Design review of a minibinder against ComJ

The target was competence protein J (ComJ) from Alphaproteobacteria, and the sequence used may represent a single domain of it.

Target sequence: MVGELRCYEIFADYFQFYLWDGRYHPDDLGVFTDEECARHVKVAPHALVIMPVRNMTVPVVLDLRDAAPADPNLTEWDHVVDVSLTLPSGELELEAWQEEPIDRISVAPGSYRVRVCLGGLDTLSEDGLEGDDHYRLTLWPAPEAPLTAWKQYVPSPGRP

The site consisted mostly of loops. Target residues F11, Y14, V31, F32 and W97 offered aromatic and aliphatic surface, while D13, D34, E99, D127 and E130 supplied negative charge.

Starting binder, 84 residues: SERIRRAHERHVRSINFVYDLILALVPLMTKEDRELFEKFQRQMAGLPEVDVTSEESFEKWERAHAKAKGDMFILYQKLARRAQ

Structure prediction before any mutation:
């Protein structure tokens, strides 16, 4: 499980991409509540929808760990939320909308904590297409626990 | 150019899917919502031509398409929440 950082360039079609169990995730992750949008993540059975601020190709880092990381650097990140993800099959998939999986990684089946970090959120161009927004997902084995919001981004007036 | 052709096809399927979702929600549109939807229709009609053999042509098209899709998805989410 522990390895080097995995870096991706993901076209976040419709401001979303998925981190989920490749066998046991829902087919339709649907309409987001205002709360889910503010958290930049939707939690569903065996699935997470990550919600970038740009409907373009964005940089994503996946960091698989064998134990809980240190508390997050809240100066470095604009938005940090911890959620739980259960992977009954142990097939962790990273996927964009209507595409084959971007990556597929075998991990031990079970419960995981995922730290969702968004940075560079105040760097978007006026039309919302360009920016230095970047995303890090840190995953480690841990019992299921309620959502923890370490830091929540409040967007400037304008586009989301 | 095979990569570009496939990406273009995915984008076309993607926008058609959301367009159909919004059409089902037309009865819930306010006047403001209808104006936004009409703007989207004009954006789509005004997309540049794509040359699938040209990275530059595809990137220009993709940027315009992504702008329209993003705006339209925001409208869809608003309407879908209203339908709940």
């Amino acid at each position: 499980m522990v390895g080097e950082l995995r870096c991706y360039e993901i076209f976040a079609d419709y401001f979303q991409f998925y981190l989920w169990d490749g066998r046991y995730h829902p087919d339709d992750l649907g309409v987001f509540t205002d709360e889910e949008c503010a958290r930049h993540v939707k939690v569903a059975p065996h699935a997470l929808v990550i919600m970038p601020v740009r409907n373009m190709t964005v940089p994503v880092v996946l960091d698989l760990r064998d134990a809980a990381p240190a508390d997050p650097n809240l100066t470095e990140w604009d938005h940090v939320v911890d959620v739980s993800l259960t992977l009954p099959s142990g097939e962790l998939e990273l996927e964009a909308w209507q595409e084959e999986p971007i990556d597929r990684i075998s991990v031990a089946p079970g419960s995981y904590r995922v730290r969702v970090c968004l940075g560079g959120l105040d760097t978007l161009s006026e039309d919302g297409l360009e920016g230095d927004d970047h995303y890090r997902l840190t995953l480690w084995p841990a019992p299921e626990a309620p959502l923890t919001a370490w830091k929540q981004y409040v967007p400037s007036p304008g586009r989301p | 150019s095979e990569r570009i052709r496939r990406a273009h096809e995915r984008h076309v399927r993607s926008i058609n899917f959301v367009y159909d979702l919004i059409l089902a929600l037309v009865p819930l549109m306010t006047k403001e919502d209808r104006e936004l939807f009409e703007k989207f229709q004009r954006q789509m009609a005004g997309l540049p031509e794509v040359d699938v053999t040209s990275e530059e042509s595809f990137e220009k098209w993709e940027r315009a398409h992504a702008k329209a899709k993003g705006d339209m998805f925001i409208l869809y989410q608003k309407l879908a929440r209203r339908a709940q």

The binder met this site with helices 1 and 3. Each variant was built on the best design so far, called the template. Nothing was measured in a lab: structures were computed, and each effect was judged from the predicted interface.

1. Compared with the template, the binder carrying R13M and K67R showed essentially no change in predicted affinity. Position 13 in helix 1 only grazed target Q98, whether as arginine or methionine. In helix 3, K67 had rested against target D127 and L129, which R67 hardly reached, and binder E62 lost its packing with target F11. These losses appeared tolerable, but neither mutation was kept.

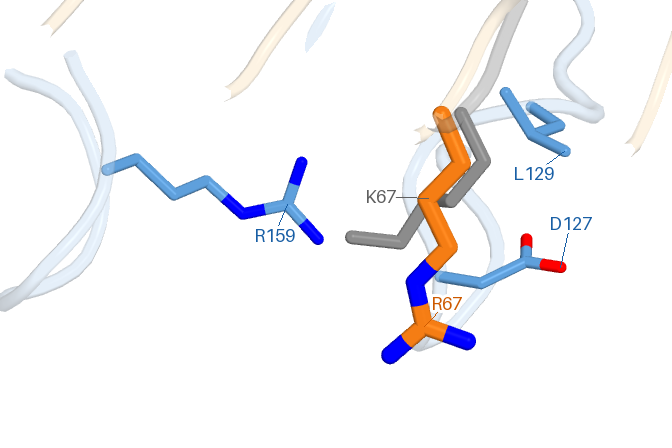
Binder mutation K67R, with the old side chain in gray, the new one in orange and target D127, L129 and R159 in blue. Throughout, dashed lines are the polar contacts of just the one model drawn; the text counts only contacts that most of the models share.

2. Per the model, R10Q with E62D probably lowered affinity for the target. R10 in helix 1 had packed against target E99 and formed a salt bridge with it, whereas neutral Q10 only brushed target W97 and Q98. In helix 3, the shorter D62 kept little of the contact E62 had made with target F11. The backbone hydrogen bond between binder I15 and target Y14 also disappeared. Either mutation could have caused the decline, and both were dropped.

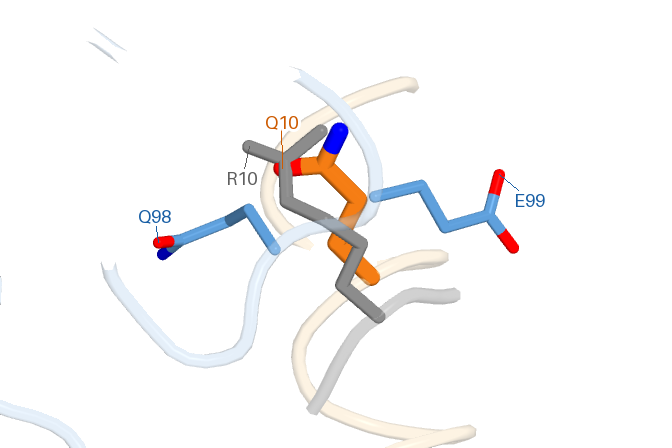
Binder mutation R10Q beside target Q98 and E99.

3. The S14E and R81L variant looked like a far worse binder than the template in the prediction. S14 in helix 1 had hydrogen-bonded to target D13 and Y14 while nestled against Y14 and W97. R81 in helix 3 had bonded to the backbone of target F32 and paired with target D34. The variant could not be placed reliably, so its contacts were unknown. Plausibly, glutamate was repelled by target D13, and leucine could replace neither polar interaction of the arginine. The template stood.

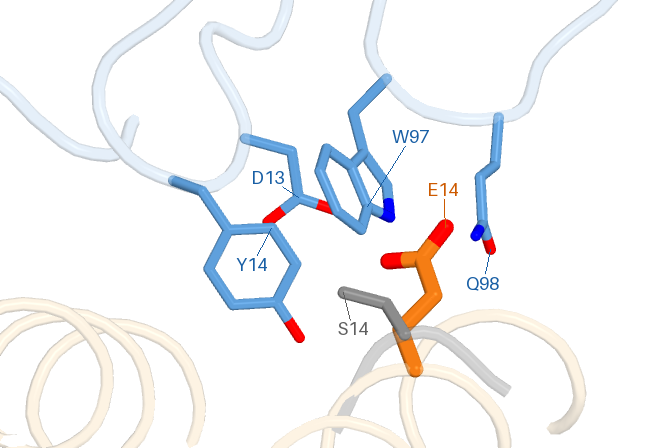
Binder mutation S14E among target D13, Y14, W97 and Q98.

4. Together, R10N, S14I and A80I seemed to hurt predicted binding severely. N10 lost the salt bridge to target E99. I14 lay against target Y14, W97 and Q98 but made none of the serine's hydrogen bonds, while I80 in helix 3 touched target V31 as alanine had. Binder Q77 gained packing with target F32, but binder I15 and K67 lost contacts with target Y14 and D127, respectively. Added hydrophobic bulk apparently did not compensate for the lost polar interactions, and the set was discarded.

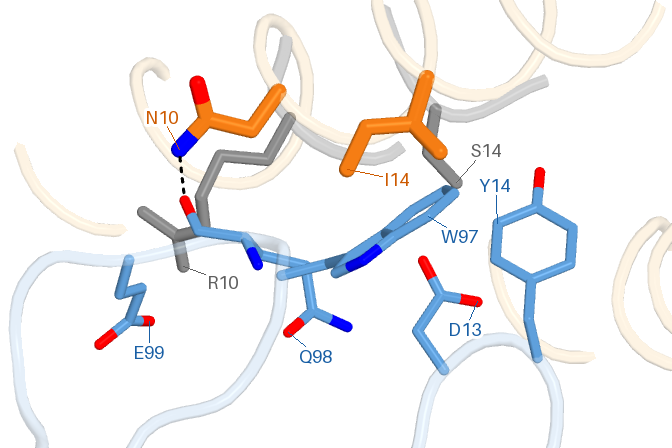
Binder mutations S14I and R10N with target D13, Y14, W97, Q98 and E99.

5. The S14A, A66T and F73N variant was predicted to bind far less tightly than the template. No dependable complex emerged, leaving only the old contacts to reason from. Alanine removed the hydroxyl at position 14, and asparagine replaced a helix 3 ring that had lain against target Y14 and F32. Threonine added a branched side chain where A66 had made a backbone hydrogen bond to target N55. The three effects could not be separated, and none of the mutations was retained.

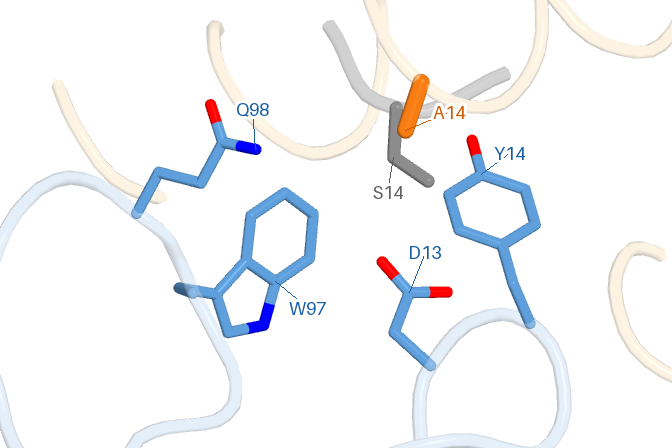
Binder mutation S14A near target D13, Y14, W97 and Q98.

6. S14E with R63K was expected to render the binder much less potent at binding the target. R63 in helix 3 had contacted target L129 and E130, forming a salt bridge with the latter. Lysine preserved that charge, which made the glutamate near target D13 the likelier cause. This remained an inference, since the binder's placement was uncertain. The template was unchanged.

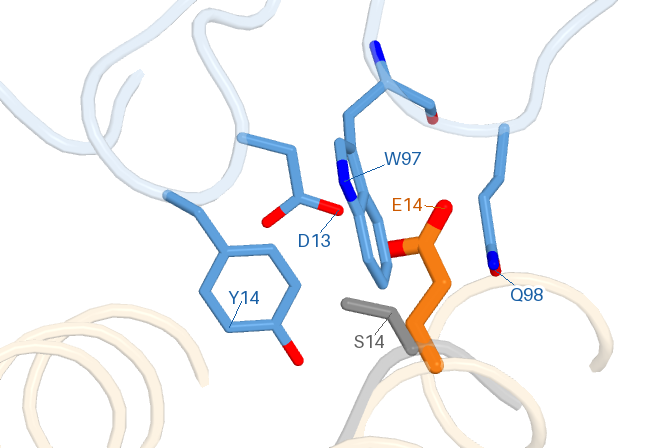
Binder mutation S14E shown with target D13, Y14, W97 and Q98.

7. The binder carrying R13H and Q77I showed about the same computed affinity as the template. H13 stayed peripheral, skimming target W97. In helix 3, isoleucine gave up the hydrogen bond from Q77 to the backbone of target F32, and binder K67 came away from target D127. Meanwhile, binder R81 gained a bond to the backbone of target T33 and binder Q84 settled against target V31, perhaps offsetting the losses. Neither mutation was carried forward.

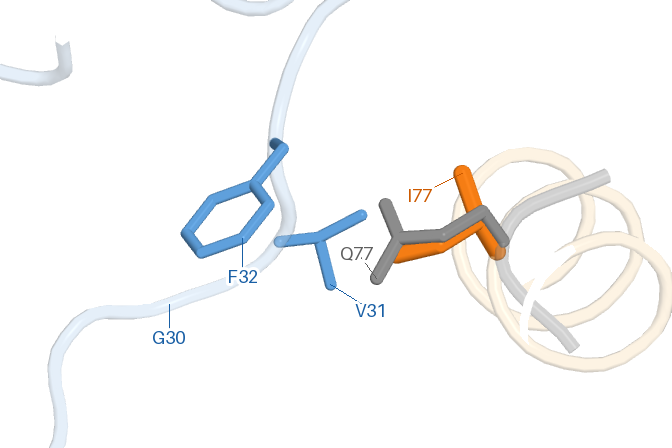
Binder mutation Q77I alongside target G30, V31 and F32.

8. According to the model, S14E, A66L and F73L probably lowered affinity by a large margin. E14 hydrogen-bonded to target Y14 but sat close to the like charge of target D13. L66 exchanged the backbone bond with target N55 for packing against target M56, and L73 contacted target Y14 and F15 instead of Y14 and F32. Despite new contacts elsewhere, binder R10, H11 and I15 lost interactions with target E99, F11 and Y14, respectively. Charge repulsion may have unsettled helix 1, and the variant was set aside.

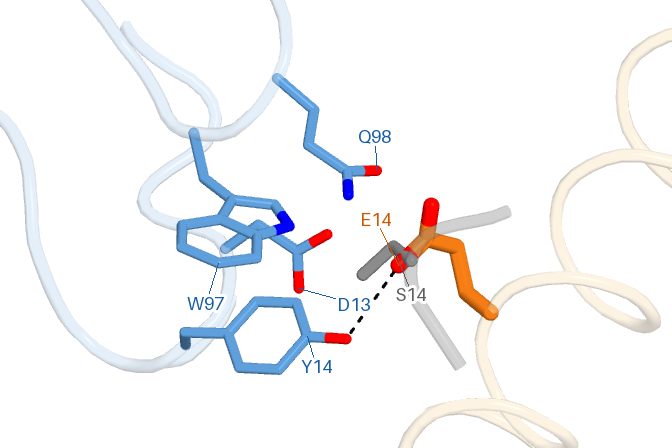
Binder mutation S14E next to target D13, Y14, W97 and Q98.

9. The E62K, K69P and D71F variant was modelled as a far worse binder than the template. It had no reliable docked position. K69 had formed a salt bridge with target D13 and leaned on target Y14, E62 had contacted target F11, and D71 had lacked a stable partner. All three lay in helix 3, which proline may have distorted because it cannot donate a helical backbone hydrogen bond. None was kept.

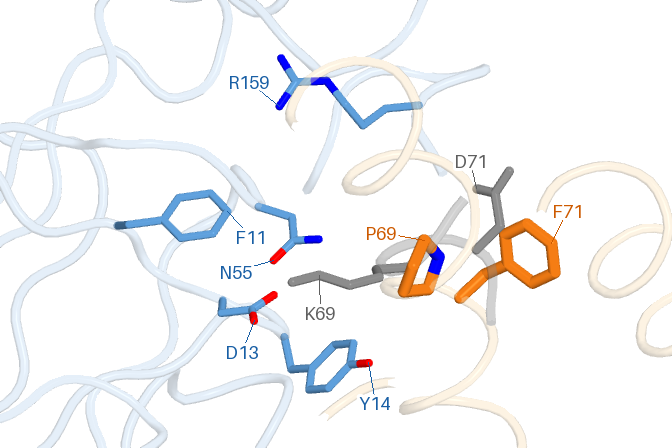
Binder mutations K69P and D71F with target F11, D13, Y14, N55 and R159.

10. R13H, F17L and Q84V together seemed to hurt predicted binding. F17 in helix 1 had packed against target W97, which the smaller leucine scarcely reached. Neither H13 nor the terminal V84 held a steady contact. Binder R10 gained packing with target Q98, while binder R63 lost packing with target E130. Because R13H had been tolerated in variant 7 and Q84 had only grazed target V31, the lost aromatic contact was the most plausible cause. The template remained in place.

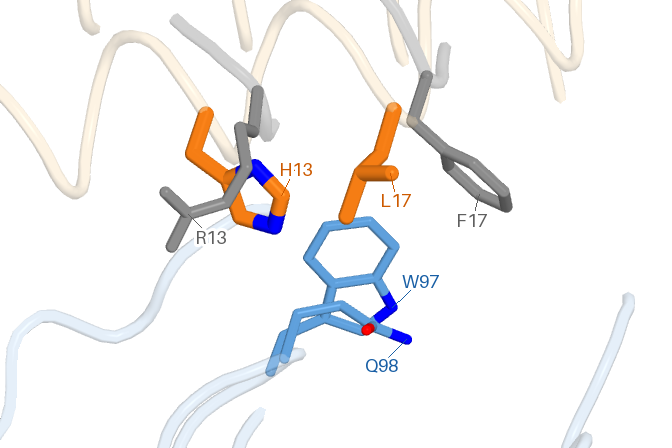
Binder mutations F17L and R13H beside target W97 and Q98.

11. The M29S, A66S and Y76W variant was predicted to bind more tightly than the template. In helix 3, Y76 had rested on target V31, whereas the larger W76 reached target Y14, G30 and W97. S66 kept the backbone hydrogen bond with target N55 and added both packing and a bond to that residue's backbone. Loop position 29 had no steady contact before or after. Binder V18 gained target W97, although binder S14 and I15 each lost a hydrogen bond to target Y14, and binder K67 left target D127. The broader ring and new hydroxyl were both plausible contributors. This variant became the template.

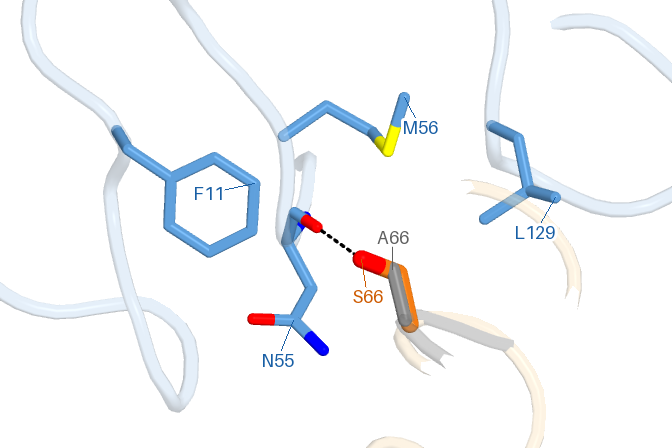
Binder mutation A66S among target F11, N55, M56 and L129.

12. V18I with E62Q was expected to make the binder less potent at binding than the new template. V18 in helix 1 had contacted target Y14 and W97, but I18 retained only Y14, suggesting that the larger side chain fitted less well. Q62 still lay against target F11, although its lost charge might also have mattered. Contacts gained elsewhere, including a hydrogen bond from binder S14 to target Y14, did not compensate, and both mutations were dropped.

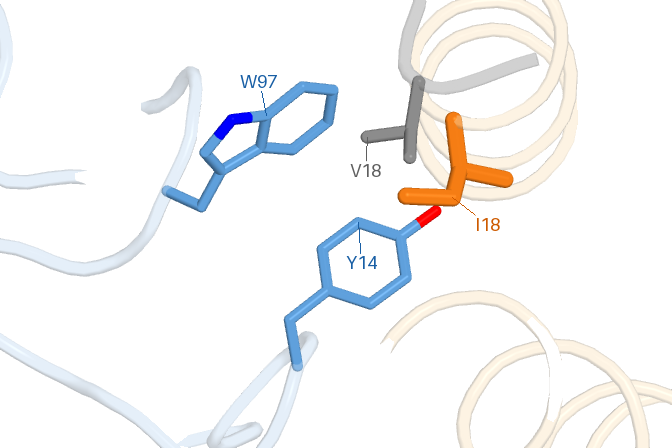
Binder mutation V18I with target Y14 and W97.

13. Against the template, the binder carrying R10Q and E62V showed a large loss of predicted affinity. Q10 packed against target Q98 and E99 without a salt bridge, and V62 contacted target M56 in place of F11. Binder V18 and F73 also lost packing with target W97 and F15, respectively, though binder S14 and W76 gained contacts. As in variant 2, positions 10 and 62 changed together, so their contributions could not be separated. The template was retained.

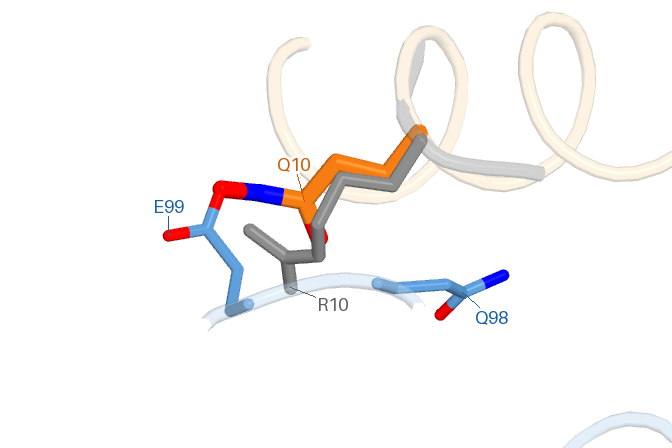
Binder mutation R10Q near target Q98 and E99.

14. Per the model, V18H, K69V and F73L probably reduced affinity sharply. All three original side chains had touched target Y14, with V18 also reaching target W97, K69 pairing with target D13, and F73 meeting target F15 and F32. The new complex was too uncertain to interpret. A polar histidine and the loss of a phenyl ring may have spoiled the packing around target Y14. The mutations were not adopted.

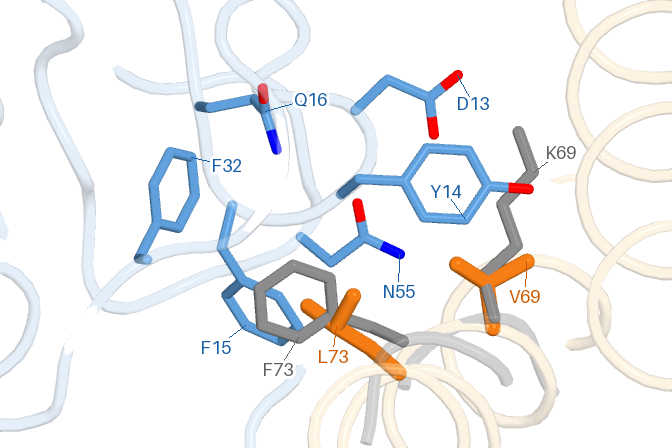
Binder mutations F73L and K69V with target D13, Y14, F15, Q16, F32 and N55.

15. The W61F and K69A variant looked like a better binder than the template in the prediction. Position 61 in helix 3 had no steady target contact with either ring. A69 kept the packing against target Y14 but gave up the salt bridge to target D13. Binder H65 now hydrogen-bonded to that aspartate and packed against target F11, and binder K67 regained target D127. Binder S14 lost its backbone bond to target Y14 and its packing with target W97, while binder S66 lost one bond to target N55. Removing the lysine may have made room for H65, though an indirect effect of W61F could not be excluded. Both mutations were kept.

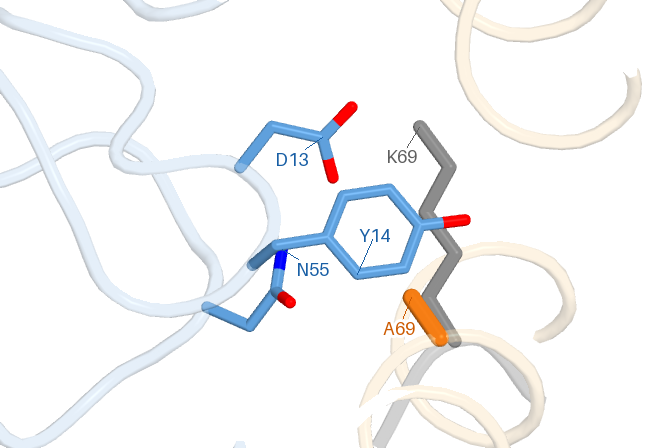
Binder mutation K69A beside target D13, Y14 and N55.

The best design was variant 15, which carried M29S, W61F, A66S, K69A and Y76W. Its interface was modelled with confidence, and it was predicted to bind far better than the starting design.

Final sequence: SERIRRAHERHVRSINFVYDLILALVPLSTKEDRELFEKFQRQMAGLPEVDVTSEESFEKFERAHSKAAGDMFILWQKLARRAQ

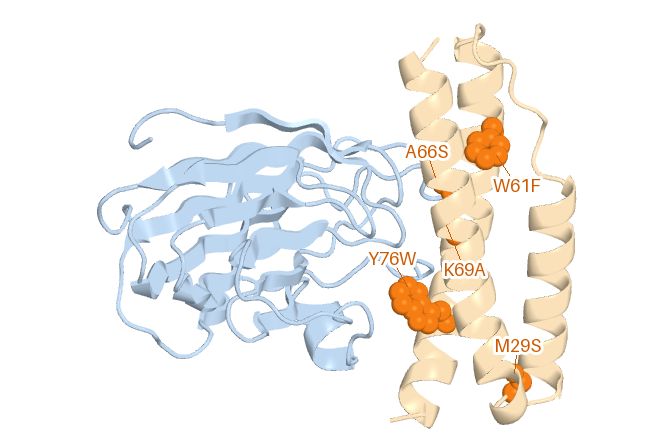
The whole final complex, with the target in pale blue, the binder in pale orange and the side chains that differ from the start as orange spheres.

Overall, the predictions favored a binder that covered the target's aromatic residues and met the surrounding acids with arginine. Every variant combined mutations, so the preferences at single positions were inferred. Binder F17, V18, F73 and W76 supplied the hydrophobic packing around target Y14 and W97, with small A69 and A80 against target Y14 and V31, respectively. Binder R10 paired with target E99, binder R63 with target D127 and E130, and binder R81 with target D34. Binder H11, E62 and H65 covered target F11. Hydrogen bonds came from binder S14 and H65 to target D13, which did not appear to need a salt bridge, and from binder S66 to the backbone of target N55.

The predictions argued most consistently for a small hydroxyl side chain at binder position 14, since every variant with glutamate, isoleucine or alanine there fared far worse. They also disfavored combinations that neutralized binder R10, replaced E62, removed the rings of F17 or F73, enlarged V18 or put proline in helix 3. Binder positions 13, 67 and 77 appeared more forgiving.